# Nanobody design against a DUF6894 domain-containing protein

The target was a DUF6894 domain-containing protein from Methylobacterium.

Target sequence: MLRYFFDVHDSGPQFDDTGTELAGPDEAYAKAKSLLPDIASELIPTGGDQRMFMVLVRDENGHAVYSATLAFAGQRLQR

Starting nanobody, numbered sequentially along the chain: DVQLVESGGGLVQAGGSLRVSCAASGRTLRKGYMGWFRQAPGKEREFVAAIKWSDGSTYYADSVKGRFTISRDSAKNTVYLQMNSLKPEDTAVYYCAAGFGVDESSTGSGYVWLYWGQGTQVTVSS

Computed backbone of the complex, before any changes:
Amino acid sequence: MLRYFFDVHDSGPQFDDTGTELAGPDEAYAKAKSLLPDIASELIPTGGDQRMFMVLVRDENGHAVYSATLAFAGQRLQR
Amino acid sequence: DVQLVESGGGLVQAGGSLRVSCAASGRTLRKGYMGWFRQAPGKEREFVAAIKWSDGSTYYADSVKGRFTISRDSAKNTVYLQMNSLKPEDTAVYYCAAGFGVDESSTGSGYVWLYWGQGTQVTVSS
Repeated sequence: MLRYFFDVHDSGPQFDDTGTELAGPDEAYAKAKSLLPDIASELIPTGGDQRMFMVLVRDENGHAVYSATLAFAGQRLQR
Repeated sequence: DVQLVESGGGLVQAGGSLRVSCAASGRTLRKGYMGWFRQAPGKEREFVAAIKWSDGSTYYADSVKGRFTISRDSAKNTVYLQMNSLKPEDTAVYYCAAGFGVDESSTGSGYVWLYWGQGTQVTVSS
């Protein structure tokens, strides 16, 4: 098992100081891809029309090994 | 954004009970977790308990199993920590946290804790 850290950026960085033990990097990438939409689905409805969410995966040595970003942009269309 | 406000801390005699509460502003993290951590002076913050919002599944640190119960009230967007059989070693600032599971555990690892409250002091006198 290897330890990976999942930092989340919404309006600023939220560093993961605990980490998660996973079998390897492919599992870490999959967890990041699953985590990002869950975060976005909970927070977009409570915020403004412009939101950006990023998950940055760091390994045990502190090296960034994966990043995923999801951007939301809504626009009111009036006439 | 989610804001967390703890309440219910105080002074209690050893062997006594206390319930702390954490209210979440706005929406709860319906796909996520709420949890309690504590930090005693000069010590690192330690995991106490977590609850999955959607189904109520609970996780407890070994040091509190059988004495503490985490619960939630979905209608009030609130989690509770019922602390029974309190010991002086339970004295700490108790922090509420909200986040998401990655690979959930009883050690407090396997989560990403995104939002934290300011903490509420619990003091257990001998």

All structures and binding effects here were computational predictions, with no experimental measurements behind them.

## 1. L114I

The L114I variant was predicted to bind the target less tightly than the starting design, which served as the template. In CDR3, Leu114 had rested against target Val8, Gln14 and Ile39, with a backbone hydrogen bond to Gln14. Isoleucine kept only the packing with Val8 and Gln14, and binder Tyr115 lost target Leu43. Branching nearer the backbone probably fitted this spot less well.

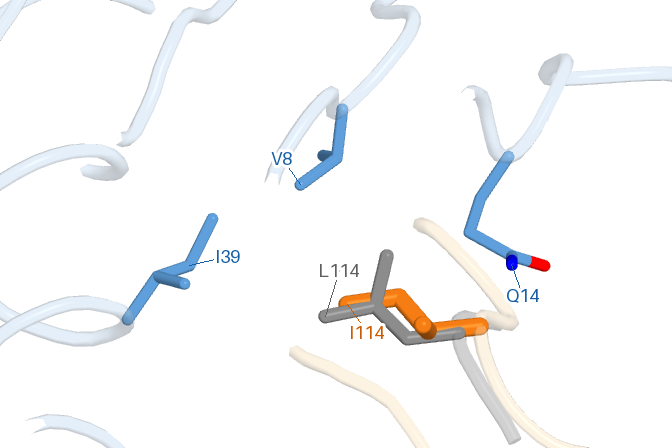
L114I with target Val8, Gln14 and Ile39, showing the old side chain in gray, the new one in orange and target residues in blue. Dashes in these pictures mark polar contacts in a single prediction; the discussion ignores those that don't recur across predictions.

## 2. L114N

Against the template, L114N was predicted to make a far poorer binder. The variant could not be placed reliably on the target, so its contacts were unknown. A polar amide was plausibly a poor substitute for leucine beside the nonpolar target residues Val8 and Ile39.

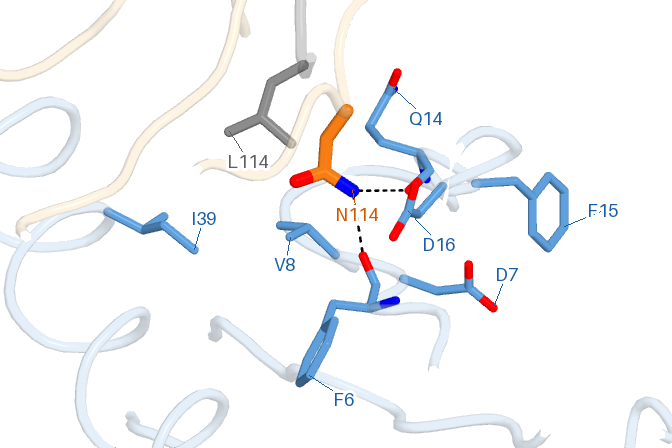
L114N among target residues including Val8, Gln14 and Ile39.

## 3. F100Y+S109Q

F100Y+S109Q left the binder weaker in the prediction. In CDR3, Tyr100 retained phenylalanine's packing against target Leu35, Asp38, Ile39 and Glu42, and Gln109 hydrogen-bonded to target Arg3, which serine had only grazed. However, binder Leu29 lost target Glu42, and binder Leu114 lost its Gln14 bond and Ile39 packing. These losses may have outweighed the new bond.

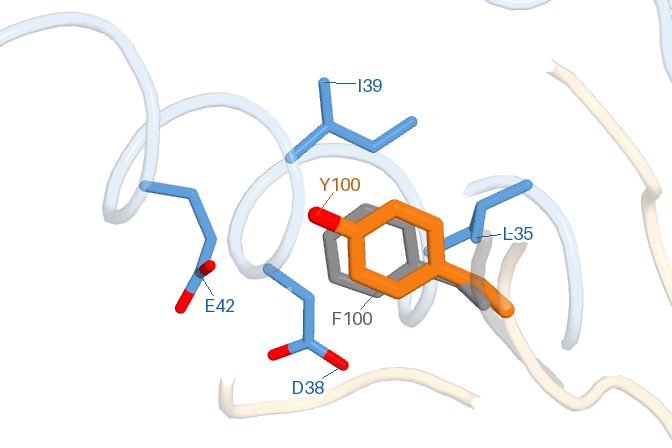
F100Y beside target Leu35, Asp38, Ile39 and Glu42.

## 4. Y115F

Computed against the template, Y115F was positive for binding. This CDR3 ring lay against target Leu43 with or without its hydroxyl, and a purely nonpolar ring may have suited the leucine better. Binder Val112 gained packing with target Phe6 and Val8, while binder Lys31 replaced Leu29 in packing against target Glu42. The variant became the template.

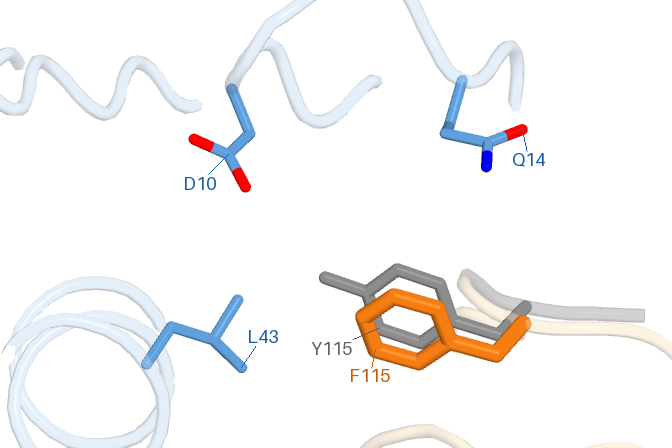
Y115F near target Asp10, Gln14 and Leu43.

## 5. L29N+F100W+D103H

For L29N+F100W+D103H, predicted binding deteriorated sharply. CDR1 position 29 remained marginal, and Trp100 touched the same target residues as phenylalanine. In CDR3, Asp103 had formed a salt bridge with target Lys31 and packed against target Leu22, whereas histidine merely brushed Thr20. Binder Lys31 also lost its bond to target Ser41, and binder Val112 left Leu35. Losing the salt bridge was a plausible cause, though no mutation was isolated.

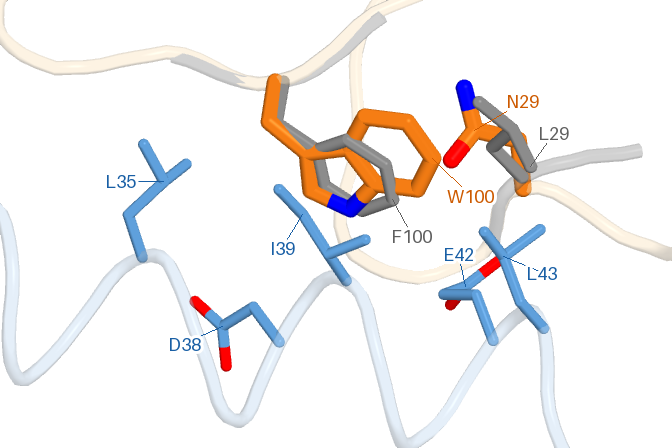
F100W and L29N with target Leu35, Asp38, Ile39, Glu42 and Leu43.

## 6. R27A+G32I+G101A

With R27A+G32I+G101A, the binder was expected to bind more tightly. In CDR1, Arg27 gave up a salt bridge to target Glu42 and packing with Thr46. Ala27 instead nestled against Glu42, as did Ile32, where glycine had made no lasting contact. CDR3 position 101 still only skimmed target Leu35.

Binder Gly26 gained a backbone hydrogen bond to target Thr46, and binder Thr28 gained hydrogen bonds to Glu42, although binder Lys31 and Asp103 lost some contacts. CDR1 seemed to sit better along the target helix. All three mutations entered the template.

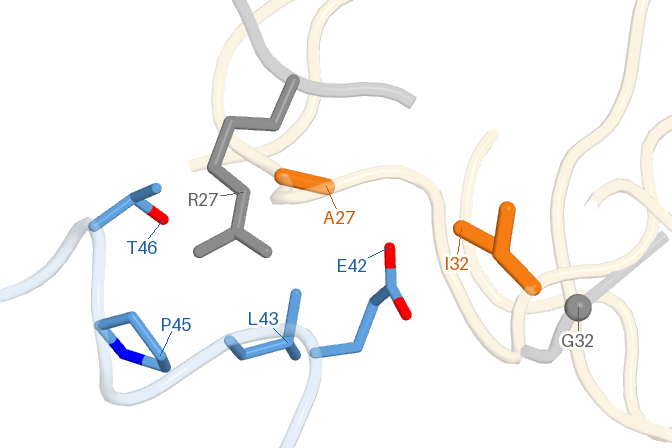
R27A and G32I near target Glu42, Leu43, Pro45 and Thr46.

## 7. F100Y

The complex with the F100Y variant was predicted to be weaker than the template's. Tyrosine added a hydrogen bond to target Glu42 but no longer packed against Leu35. In CDR1, Lys31 and Ile32 gained contacts with Glu42, while Thr28 and Leu29 lost hydrogen bonds to it and Thr28 left target Pro45. The hydroxyl apparently disturbed the neighboring loop's hold.

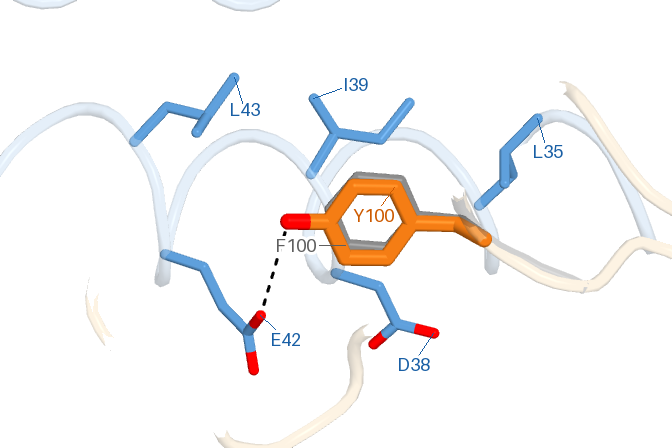
F100Y with target Leu35, Asp38, Ile39, Glu42 and Leu43.

## 8. L29F+Y111F

Against the template, L29F+Y111F was predicted to give a better binder. Phe29 kept leucine's backbone hydrogen bond to target Glu42, and CDR3 position 111 stayed at the fringe, near target Thr20. Binder Thr28 and Asp103 gained packing with target Glu42 and Lys31, respectively, while binder Val102 lost its bond to target Lys31 and binder Val112 left Val8. These contacts did not clearly explain the gain. Both mutations were carried forward.

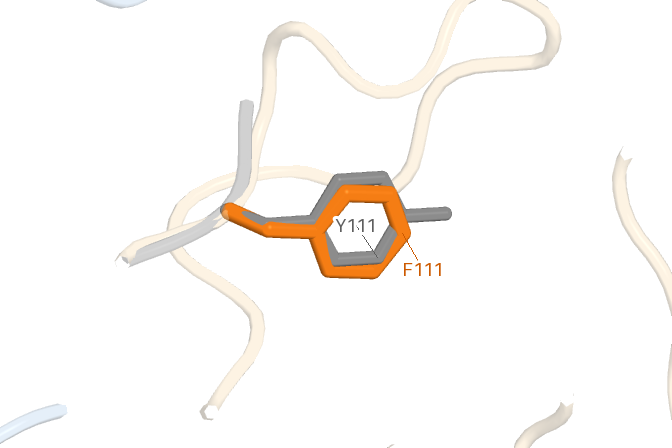
Y111F, with no target residue near enough to be drawn.

## 9. F29Y+F100E+W113T

F29Y+F100E+W113T left the binder much weaker in the prediction, and no dependable bound arrangement emerged. Phe29 had bonded to the target through its backbone, and CDR3 Trp113 had hardly touched target Gln14. The likeliest problem was Glu100, which would put a negative charge near target Asp38 and Glu42 and remove the ring covering Leu35 and Ile39. The other mutations may also have contributed.

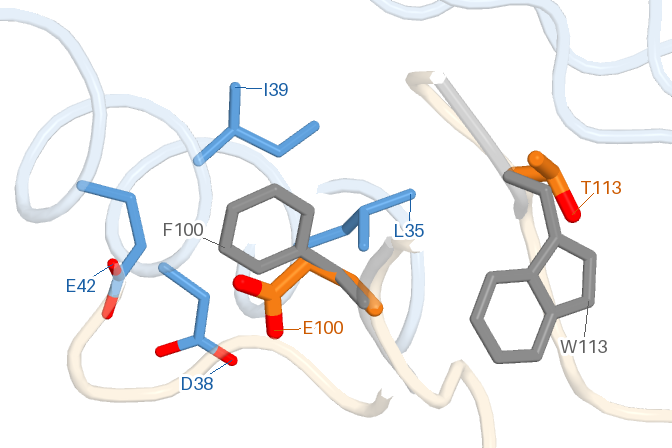
F100E and W113T with target Leu35, Asp38, Ile39 and Glu42.

## 10. G26L+T28I

Computed against the template, G26L+T28I was negative for binding. Leu26 packed against target Thr46 in place of glycine's backbone hydrogen bond. Thr28 had held target Glu42 through its backbone and hydroxyl and touched Pro45, but isoleucine made no stable contact. Binder Phe29 and Ile32 also lost contacts with Glu42, and Phe100 left target Leu35. Nonpolar bulk seemed to disrupt CDR1's hydrogen bonding.

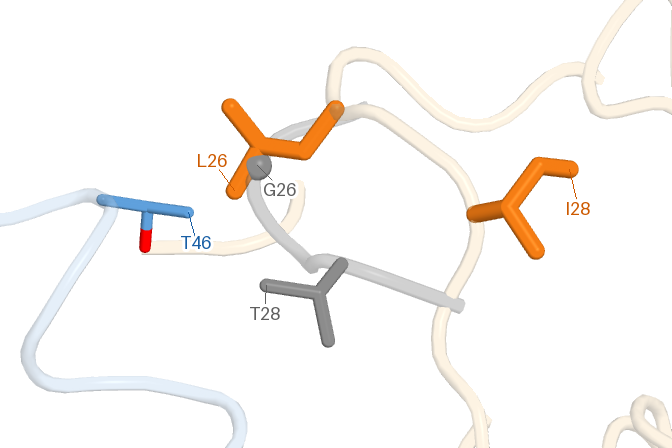
T28I and G26L near target Thr46, with the old binder superimposed on the new pose.

## 11. G26Y+K31E+S109L

For G26Y+K31E+S109L, predicted binding deteriorated. Binder Lys31 had formed a salt bridge with target Asp38, and glutamate set like charges side by side, probably at a cost. Tyr26 traded the backbone bond to target Thr46 for packing, and Leu109 lost serine's backbone bond to target Thr20. Binder Val112 regained target Val8, but Thr28 lost backbone bonds to Glu42 and Phe100 lost Leu35.

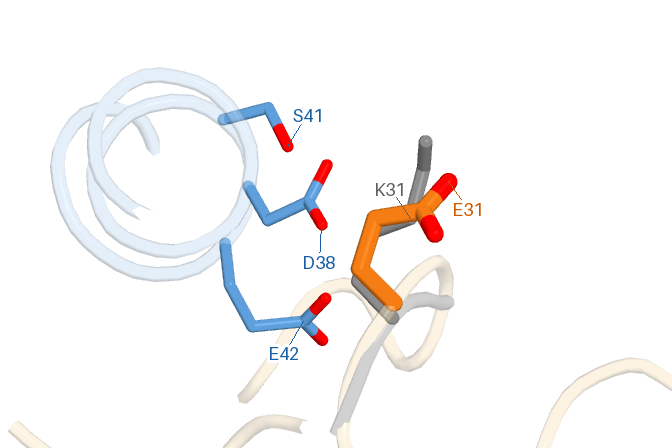
K31E beside target Asp38, Ser41 and Glu42.

## 12. A27K+V102D+S109N

With A27K+V102D+S109N, the binder was expected to bind far less tightly. In CDR3, Val102 had packed against target Phe6, Thr20 and Lys31. Aspartate instead formed a salt bridge with that lysine and a hydrogen bond to target Ser34. Lys27 touched target Thr46 rather than Glu42, and Asn109 bonded to the backbone of target Glu21 instead of to Thr20.

The binder shifted, and its Asp1 lost a salt bridge to target Arg51, while Gly26 and Thr28 lost backbone bonds. The new polar contacts apparently could not compensate.

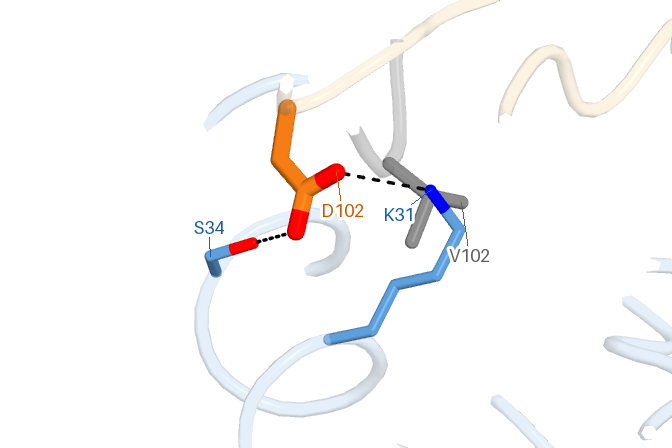
V102D with target Lys31 and Ser34, the old binder superimposed on the new pose.

## 13. T28E+L114F

The T28E+L114F variant was predicted to bind less tightly than the template. Glu28 kept the backbone bonds and packing but lost threonine's side-chain bond to target Glu42, bringing an acid close to another acid. Phe114 touched the same target residues as leucine, while binder Val112 moved from target Phe6 to Asp16. Either mutation could have been responsible.

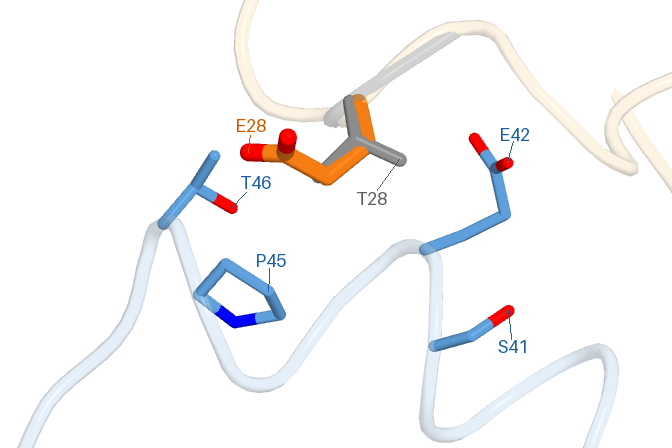
T28E near target Ser41, Glu42, Pro45 and Thr46.

## 14. F100Y

Against the current template, F100Y was predicted to give a poorer binder. Tyrosine kept target Ile39 and Glu42 but lost Leu35 and Asp38. As in variant 7, binder Thr28 lost hydrogen bonding to Glu42 and packing with Pro45, again suggesting that the hydroxyl unsettled CDR1.

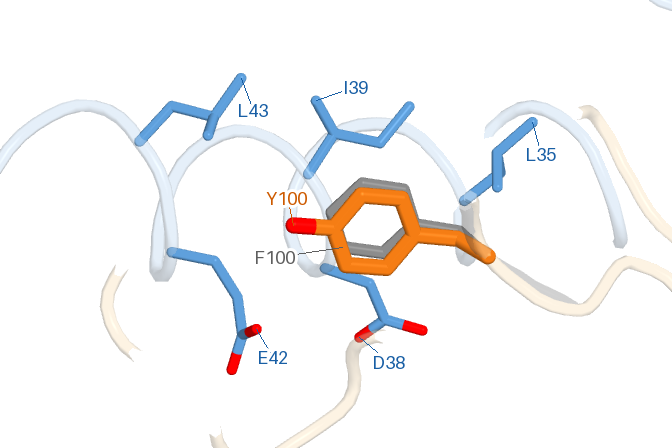
F100Y alongside target Leu35, Asp38, Ile39, Glu42 and Leu43.

## 15. V102S+D103E

V102S+D103E left the binder far weaker in the prediction. Ser102 hydrogen-bonded to target Lys31 but gave up valine's packing with Phe6 and Thr20. Glu103 kept aspartate's charge yet lost both the salt bridge to target Lys31 and the packing with it and Leu22. Side-chain length and nonpolar contact both appeared to matter, though their effects were not separated.

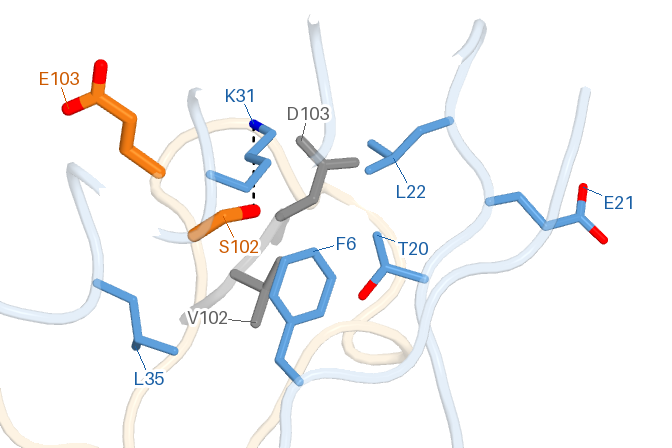
V102S and D103E with target Phe6, Thr20, Leu22, Lys31 and Leu35.

## 16. V112Y

Computed against the template, V112Y was strongly negative for binding. In CDR3, Val112 had sat against target Phe6 and Leu35. Tyrosine kept Phe6, left Leu35 and hydrogen-bonded to target Asp16 and Thr20. Binder Val102 regained a backbone bond to target Lys31, but binder Asp103 lost its salt bridge and packing there. The larger ring probably displaced this part of the loop.

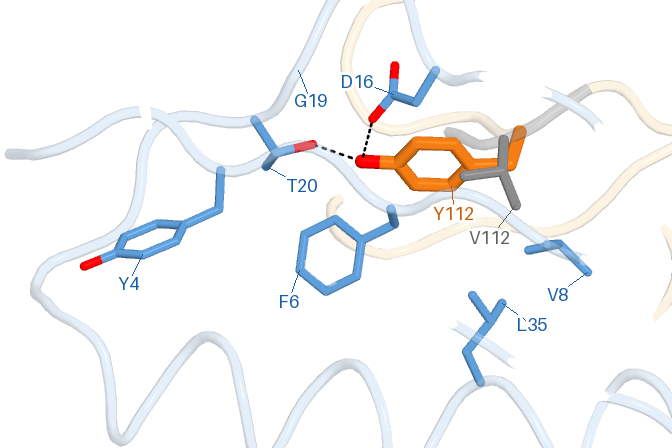
V112Y among target residues including Phe6, Asp16, Thr20 and Leu35.

## 17. L114N

For L114N on the current template, predicted binding deteriorated. Asparagine only grazed target Val8 and Gln14 and lost Ile39, while binder Val112 gained packing with target Asp16. The drop was smaller than in variant 2, but again suggested a need for nonpolar packing here.

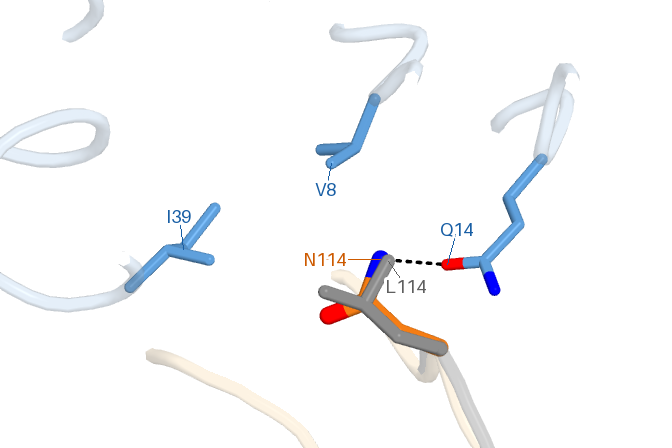
L114N near target Val8, Gln14 and Ile39.

## Final design

The best design was variant 8, carrying R27A+L29F+G32I+G101A+Y111F+Y115F. It was predicted to bind far better than the starting nanobody, with a confidently modelled interface.

Final sequence: DVQLVESGGGLVQAGGSLRVSCAASGATFRKIYMGWFRQAPGKEREFVAAIKWSDGSTYYADSVKGRFTISRDSAKNTVYLQMNSLKPEDTAVYYCAAGFAVDESSTGSGFVWLFWGQGTQVTVSS

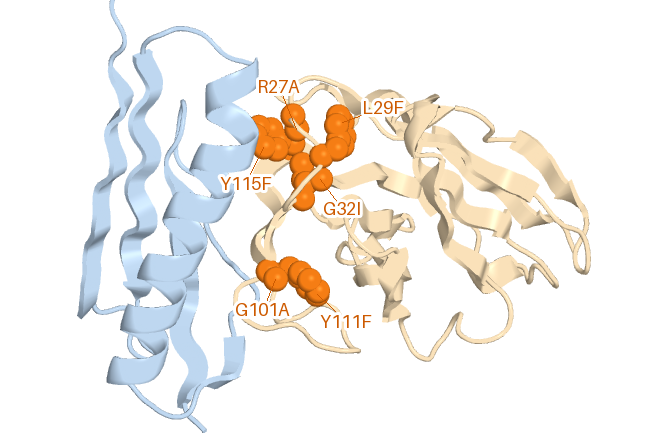
The final complex, with the target in pale blue, the binder in pale orange and side chains that differ from the start as orange spheres.

## What the target wanted

In CDR3, the predictions favored nonpolar side chains of the right shape: Phe100 on target Leu35 and Ile39, Val102 and Val112 around target Phe6, Leu114 against target Val8 and Ile39, and Phe115 on target Leu43. They also favored complementary charges, with binder Asp103 facing target Lys31 and binder Lys31 facing target Asp38.

In CDR1, they favored a backbone hydrogen-bonded to target Glu42 and Thr46, with small Gly26 and Ala27, a hydroxyl at Thr28 and nonpolar Ile32. Much of this evidence came from combined mutations.

The predictions argued against acidic residues near target Asp38 and Glu42, polar replacements at binder positions 100, 102 and 114, and added bulk at 26 and 112. New hydrogen bonds repeatedly failed to improve predicted binding when existing packing was lost.